# Mutating a nanobody against a hydrolase

Target hydrolase: MDYFMIEENAVNRLVKEWNTYGQIVVAYDFDNTVYDYHKEGHDYSEVIELIHELDEAGAYLMVYTARPNTELYKVRNYLKENMIPFDSINKMPDFLPFTENKKLYYNILLDDRAGLESAVNILRKVLTKI

Starting nanobody (numbered sequentially along the chain, not by an antibody scheme): QVQLQESGGGLVQAGGSLRLSCAASGGTGEIRRLAWFRQAPGKAREFAAGIRYKNGQLDYEDSVKGRFTISRDNAKNTMYLQMNSLKPEDTAVYYCAARMLLRKVDDQHPVPIIYWGKGTQVTVSS

In silico complex, binder last:
Amino acid sequence: MDYFMIEENAVNRLVKEWNTYGQIVVAYDFDNTVYDYHKEGHDYSEVIELIHELDEAGAYLMVYTARPNTELYKVRNYLKENMIPFDSINKMPDFLPFTENKKLYYNILLDDRAGLESAVNILRKVLTKI
Amino acid sequence: QVQLQESGGGLVQAGGSLRLSCAASGGTGEIRRLAWFRQAPGKAREFAAGIRYKNGQLDYEDSVKGRFTISRDNAKNTMYLQMNSLKPEDTAVYYCAARMLLRKVDDQHPVPIIYWGKGTQVTVSS
Repeated sequence: MDYFMIEENAVNRLVKEWNTYGQIVVAYDFDNTVYDYHKEGHDYSEVIELIHELDEAGAYLMVYTARPNTELYKVRNYLKENMIPFDSINKMPDFLPFTENKKLYYNILLDDRAGLESAVNILRKVLTKI
Repeated sequence: QVQLQESGGGLVQAGGSLRLSCAASGGTGEIRRLAWFRQAPGKAREFAAGIRYKNGQLDYEDSVKGRFTISRDNAKNTMYLQMNSLKPEDTAVYYCAARMLLRKVDDQHPVPIIYWGKGTQVTVSS
């Protein structure tokens, strides 16, 4: 079985990275991950609670959104109003080597289009082992 | 359930100072975050300052940074907002807010995740 297709290997890698570097970078999307973009009344509580637990454990929290730069103030205001923690929006941590590439670095992504349940399960397990 | 009580508001001249207090009681072990919000006349309530658990980091809205200082006395379950160099634009009702741990209750008895105090009026005269 392919190594990176095994959930426990993903968990163990993140725990090792966290213990080696003191934290990991968790990217999380805004729309349909912590914000009800389509106004359909969906519940985002489980993801938001995980984000709080990651913050308390010391993870670096990067908001990673496709919203244009002219709307990032709305994202920031919403997160602050709802007390949802973050360290940066669409910007890598200062302690990582910068690149000119468009893809930002993160250790794991919380996004409704990227297997959100799997990422939540992995991070829950990581928090029990660090 | 947690209860929040603000105090310390009042009338002050521009350039003056006030210290707001927020006393938390009931269920306080379930509080995940504490913050101050304010609502100016005719405006939406907005974030002013908060205490983040990560490394004790303090967070401020740009309009108050450098003038306001948030702090917490864990032994008293009390949060403070020291407001210096006050401006007429700081005139607002100031609210203490607490974000709680997510608790599972049955779907027919929802419990708020964010609790709000009743607010304390701050008026800054010219």

Every structure here was computed, and every verdict on binding was drawn from those modelled interfaces rather than from measurement.

## Design 1: R32W

R32W, in CDR1, was predicted to be very harmful relative to the starting nanobody. The arginine had formed salt bridges with target E49 and E56 and rested against H52. With tryptophan, the complex could not be modelled reliably, plausibly because a bulky, neutral ring cannot pair with those carboxylates.

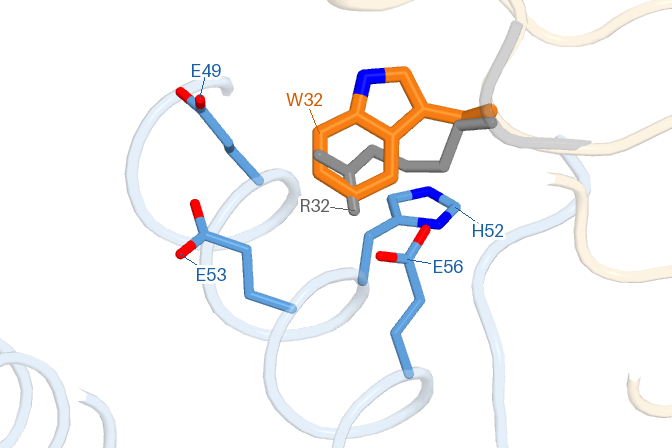
R32W beside target E49, H52, E53 and E56, with the old side chain in gray, the new one in orange and target residues in blue. Each close-up shows one of several predicted models, with close polar atoms joined by dashes; the text follows the consensus of the predictions, so the two can differ.

## Design 2: R99T

Predicted affinity fell with R99T in CDR3. The arginine had lain against target H52 and M83, hydrogen bonding to H52 and the backbone of N82. The mutant had no dependable placement on the target, but threonine was probably too short to reach these partners.

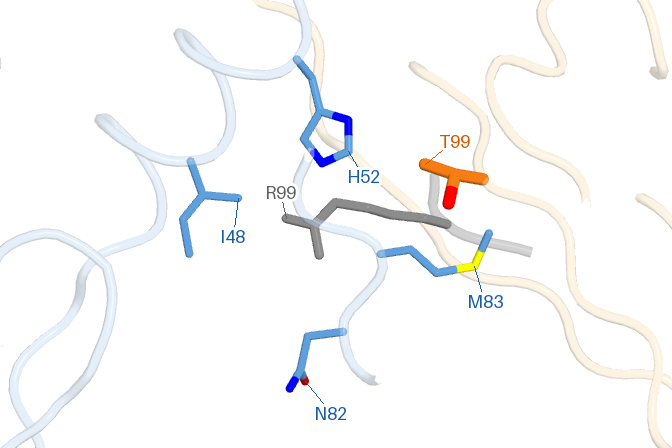
R99T with target I48, H52, N82 and M83.

## Design 3: K54F

The CDR2 mutation K54F lowered predicted affinity sharply. Lysine had made a salt bridge with target D87, a hydrogen bond to the A59 backbone and contacts with D55 and G58. Phenylalanine offers neither a charge nor a side-chain donor, which may explain why no convincing complex emerged.

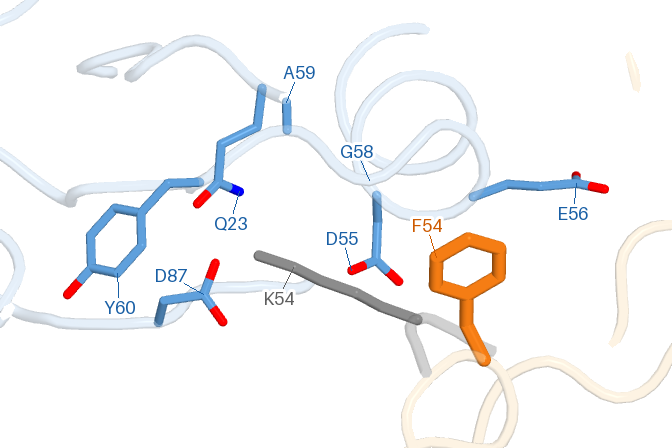
K54F near target D55, G58, A59 and D87.

## Design 4: I114G

I114G, in CDR3, was predicted to be strongly harmful. Isoleucine had leaned on target N82, and without it the binding geometry became uncertain. Glycine removes that packing surface and also loosens the backbone, so either effect could have been responsible.

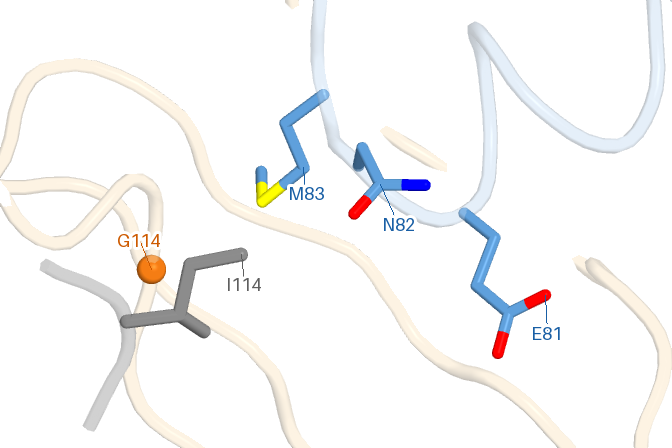
I114G alongside target E81, N82 and M83.

## Design 5: R32Q/L102F

Predicted affinity dropped steeply with R32Q/L102F. Binder R32 had paired with target E49 and E56, while L102 in CDR3 had touched target S45 and E49 and hydrogen bonded to E49 through its backbone. The double mutant gave no trustworthy model. Losing the positive charge was a plausible cause, but its effect could not be separated from that of the larger ring at 102.

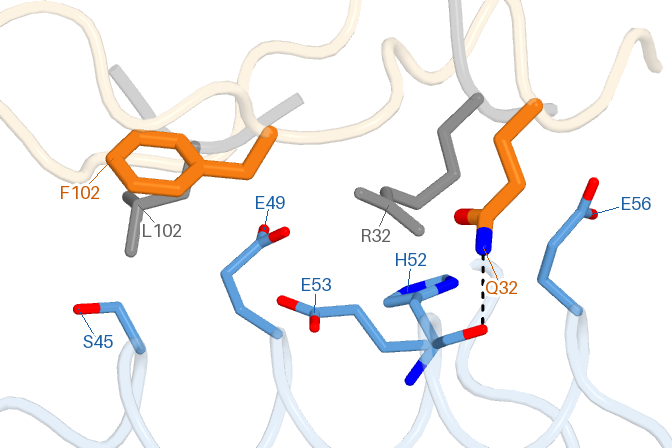
R32Q/L102F with target S45, E49, H52 and E56.

## Design 6: K54Y

K54Y was predicted to be very harmful, leaving the starting nanobody as the current lead. Tyrosine can donate a hydrogen bond, but it could not replace the lysine's salt bridge to target D87, and the model did not settle on a clear arrangement. Together with K54F, this suggested that neutral aromatics suited this acidic patch poorly.

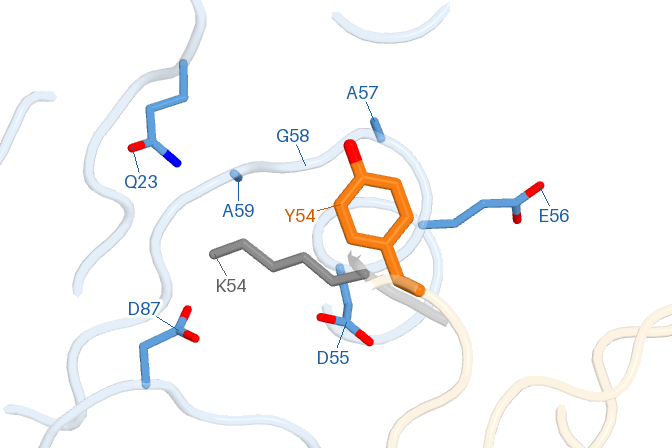
K54Y near target D55, G58, A59 and D87.

## Design 7: Q57K

Predicted affinity rose with Q57K in CDR2, and this design became the current lead. Glutamine had only grazed target D87, whereas lysine formed a salt bridge with it. Neighbouring contacts shifted too. Binder N55 gained hydrogen bonds to the side chain and backbone of target D55, while binder K54 left target D55, G58 and A59 to lie against E56. The added charge pairing probably helped, perhaps along with this rearrangement.

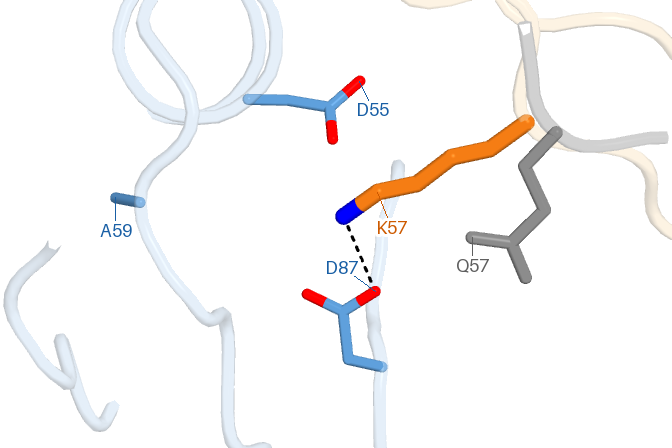
Q57K with target D55, A59 and D87.

## Design 8: R32L

Added to the Q57K lead, R32L was predicted to be harmful. Leucine stayed against target H52 but gave up the salt bridges to E49 and E56. Binder R33 gained contact with target H52, while binder R52 and N55 lost hydrogen bonds to the target's F86 backbone and D55 side chain, respectively. Packing alone seemed insufficient at position 32.

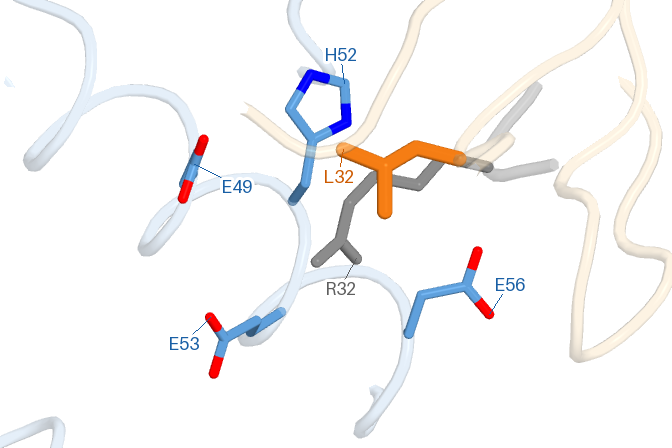
R32L beside target E49, H52, E53 and E56.

## Design 9: R99I

R99I caused a large fall in predicted affinity. In place of the arginine's hydrogen bonds to target H52 and N82 and its packing against M83, there was no reliable interface to inspect. Like threonine, isoleucine is short, branched and uncharged, so the site appeared to need reach and a hydrogen-bonding tip.

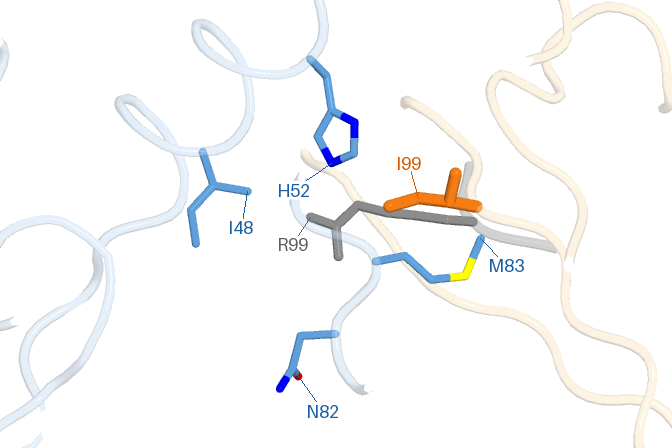
R99I with target I48, H52, N82 and M83.

## Design 10: R32H

Predicted affinity fell with R32H. Histidine kept the contact with target H52 and added a hydrogen bond to it, but the salt bridges to E49 and E56 disappeared, as did the bond from binder N55 to the target D55 side chain. Shorter than arginine and mostly neutral, histidine was evidently a poorer match for the glutamates.

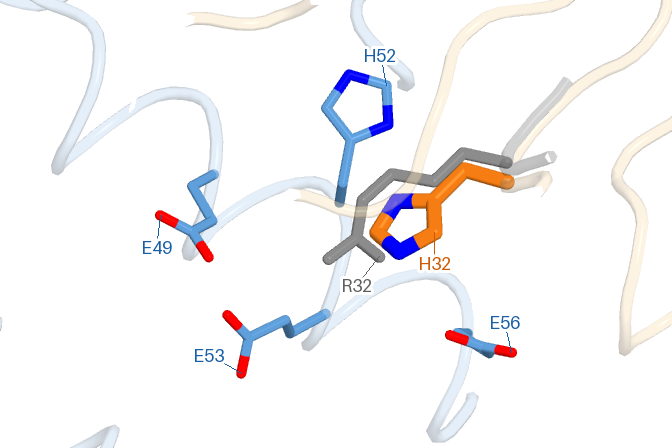
R32H beside target E49, H52, E53 and E56.

## Design 11: R33Q/L101F

R33Q/L101F was predicted to be very helpful, and both mutations joined Q57K in the current lead. In CDR1, glutamine preserved the arginine's packing against target M83 and added a hydrogen bond to that residue's backbone. In CDR3, leucine had only brushed target E49, and phenylalanine made similarly faint contact with E49 and E56. The new hydrogen bond was the most visible difference, but neither mutation was tested alone, so the gain belonged to the pair.

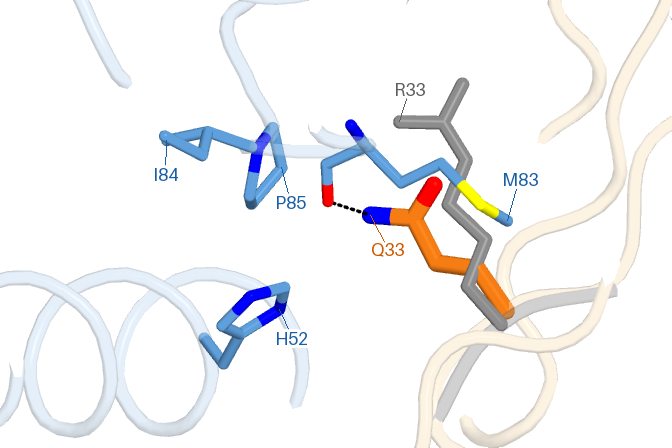
R33Q with target H52, M83, I84 and P85.

## Design 12: R32E/I114L

Against the new lead, R32E/I114L lowered predicted affinity. Glutamate put a negative charge close to target E49 and E56, where arginine had formed salt bridges. Leucine at 114 kept contact with target M83 but not N82. Among other shifts, binder R45 gained a salt bridge to target E81, and binder D59 lost its bridge to target K80. Charge repulsion was a likely contributor, although I114L may have shared in the loss.

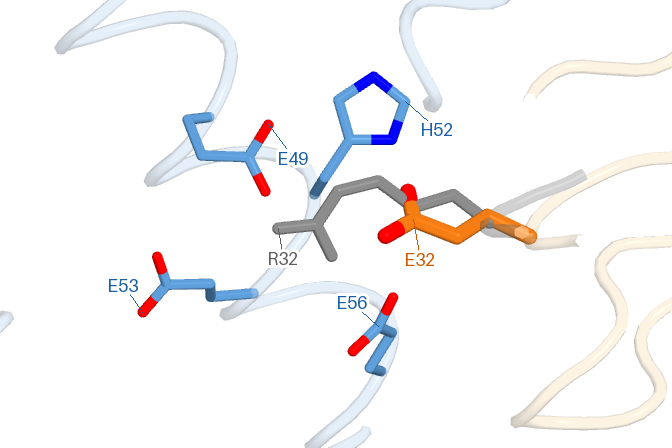
R32E beside target E49, H52, E53 and E56.

## Design 13: P110L

P110L, in CDR3, was predicted to be harmful. Proline had made no consistent contact with the target, and leucine gained one with E49, so the contacts did not explain the result. Proline's rigidity may have helped to shape the loop.

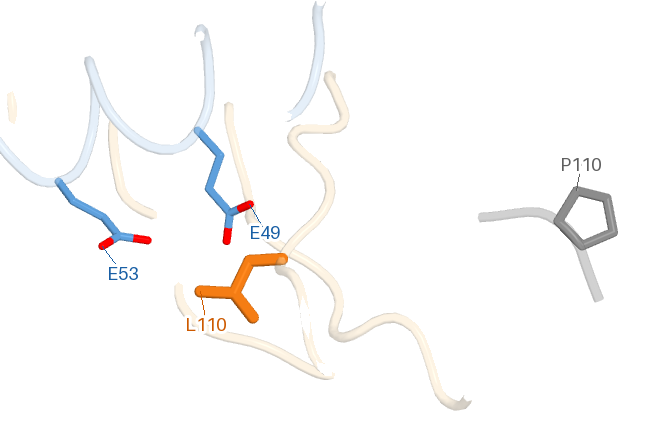
P110L near target E49 and E53, with the old binder superimposed on the new pose.

## Design 14: R32P/K54E

Predicted affinity fell heavily with R32P/K54E. Binder R32 had engaged target E49, H52 and E56, and binder K54 had rested on E56, but neither replacement held a lasting contact. Binder N55 also lost its bond to the target D55 backbone. New packing by binder Y53 and F101 did not compensate. Making the binder more negative opposite an acidic surface probably hurt, and proline may also have distorted CDR1.

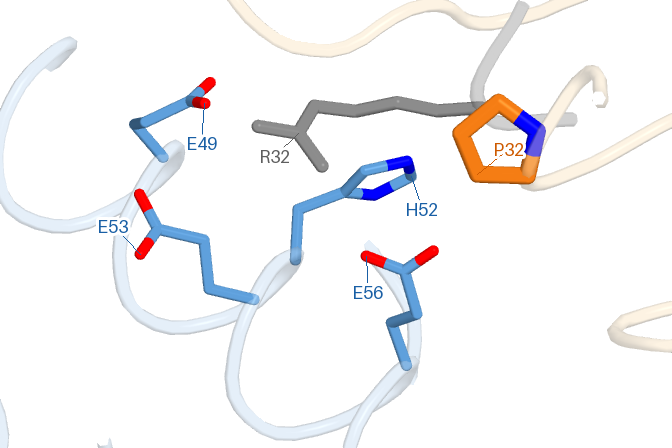
R32P beside target E49, H52, E53 and E56.

## Design 15: F101W

F101W was predicted to be harmless but brought no gain, and it was not kept. Tryptophan skimmed target E49 and E56 just as phenylalanine had, so the larger ring apparently found nothing more to grip.

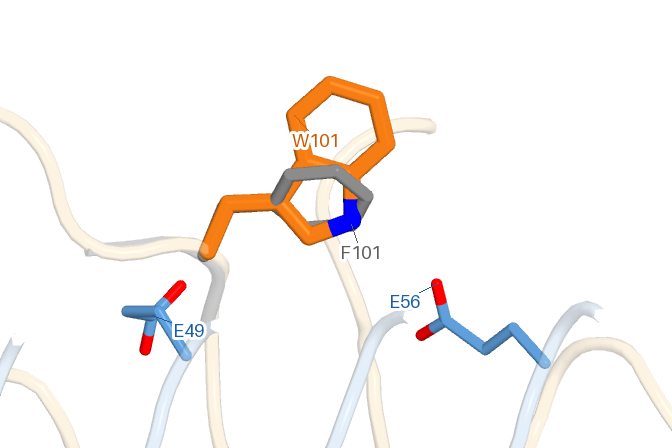
F101W with target E49 and E56.

## Design 16: R99K

R99K raised predicted affinity and was carried into the current lead. Lysine retained the arginine's hydrogen bonds to target H52 and the N82 backbone, along with its packing against H52 and M83, and also bonded to the M83 backbone. Binder Q33 lost its own bond to that backbone. Meanwhile, binder F101 settled against target I48, E49 and H52, and binder L102 let go of E49. Unlike threonine and isoleucine, lysine remained long and positive, and its compact tip may have fitted the backbone carbonyls better than arginine's broad one.

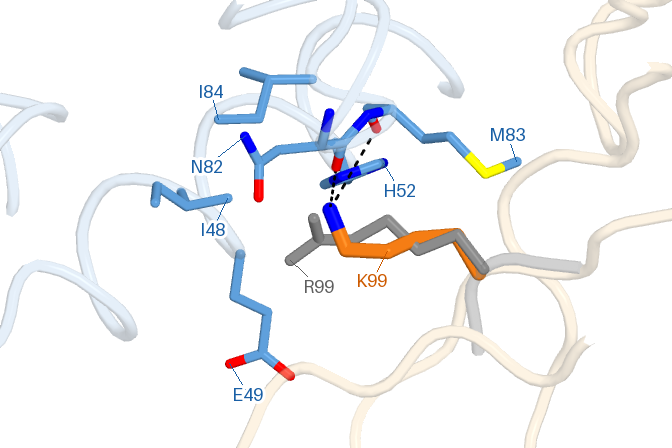
R99K with target I48, E49, H52, N82 and M83.

## Design 17: F101I

Predicted affinity was essentially unchanged by F101I, so phenylalanine stayed. Isoleucine still touched target E49 and H52, and binder P112 took over the contact with I48. Binder Q33 regained its bond to the target M83 backbone, while binder R32 and H109 lost polar links to target E49 and E46, respectively. These exchanges seemed to balance, suggesting that position 101 did not require an aromatic ring.

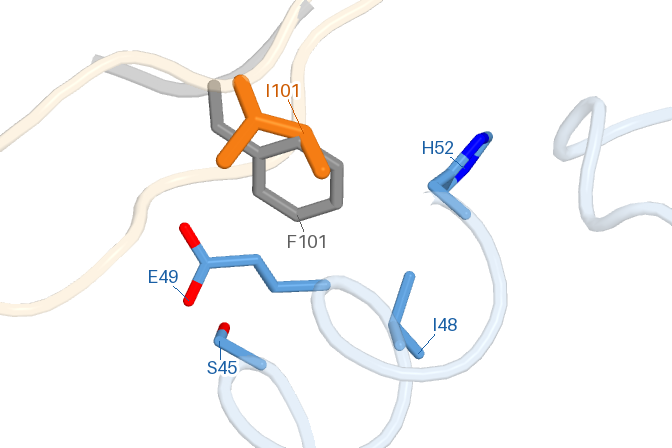
F101I near target S45, I48, E49 and H52.

## Design 18: A35H

A35H, in CDR1, was predicted to be harmless, with no advantage over the current lead. Histidine lay against target M83 as alanine had. In the binder framework, F37 gained contact with target K80 and R45 formed a salt bridge with target E81. The contacts did not reveal why these additions brought no benefit.

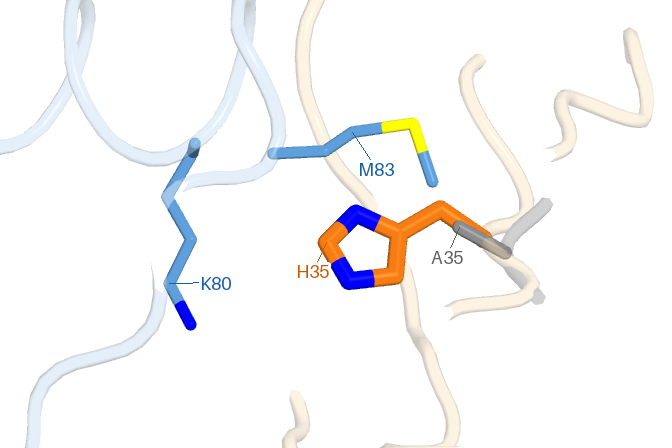
A35H with target K80 and M83.

## The best design and what the target favored

The best design was design 16, carrying R33Q/Q57K/R99K/L101F. Its predicted affinity was far above that of the starting nanobody, and its interface was modelled with confidence.

Final sequence: QVQLQESGGGLVQAGGSLRLSCAASGGTGEIRQLAWFRQAPGKAREFAAGIRYKNGKLDYEDSVKGRFTISRDNAKNTMYLQMNSLKPEDTAVYYCAAKMFLRKVDDQHPVPIIYWGKGTQVTVSS

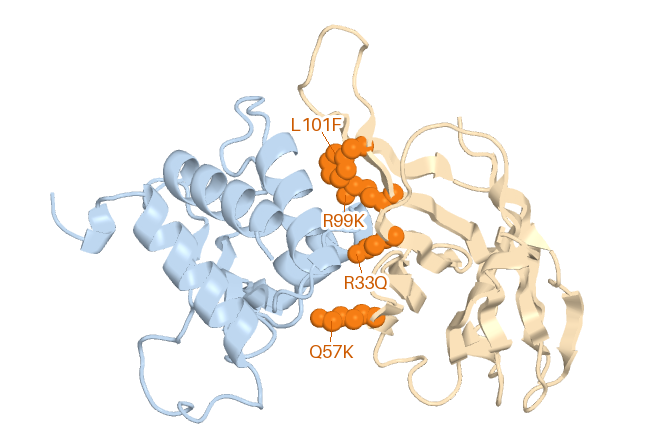
The whole final complex, with the target in pale blue, the binder in pale orange and the R33Q/Q57K/R99K/L101F side chains as orange spheres.

The predictions favored long, positive side chains facing the target's acidic residues. In the final model, binder R32 paired with E49, E53 and E56 along a target helix, binder R103 also reached E49, and binder R52 and K57 converged on target D87. Binder N55 supplied hydrogen bonds to target D55. Where the target was basic, the pattern reversed, with binder D59 and E61 meeting target K80 and R76.

Around target H52, N82 and M83, the models favored packing combined with hydrogen bonds. Lysine did best at binder position 99, ahead of arginine, while binder Q33, A35, F37 and I114 surrounded target M83. Q33 and F101 were favored as a pair, although position 101 also tolerated tryptophan or isoleucine, and position 35 accepted histidine.

The predictions argued against replacing binder R32, since every design that did so fared worse. They also disfavored aromatics at 54, short branched residues at 99, glycine at 114 and leucine in place of P110. Extra bulk or an extra contact was not enough by itself: the favored designs kept complementary charges and hydrogen-bond donors within reach of their partners.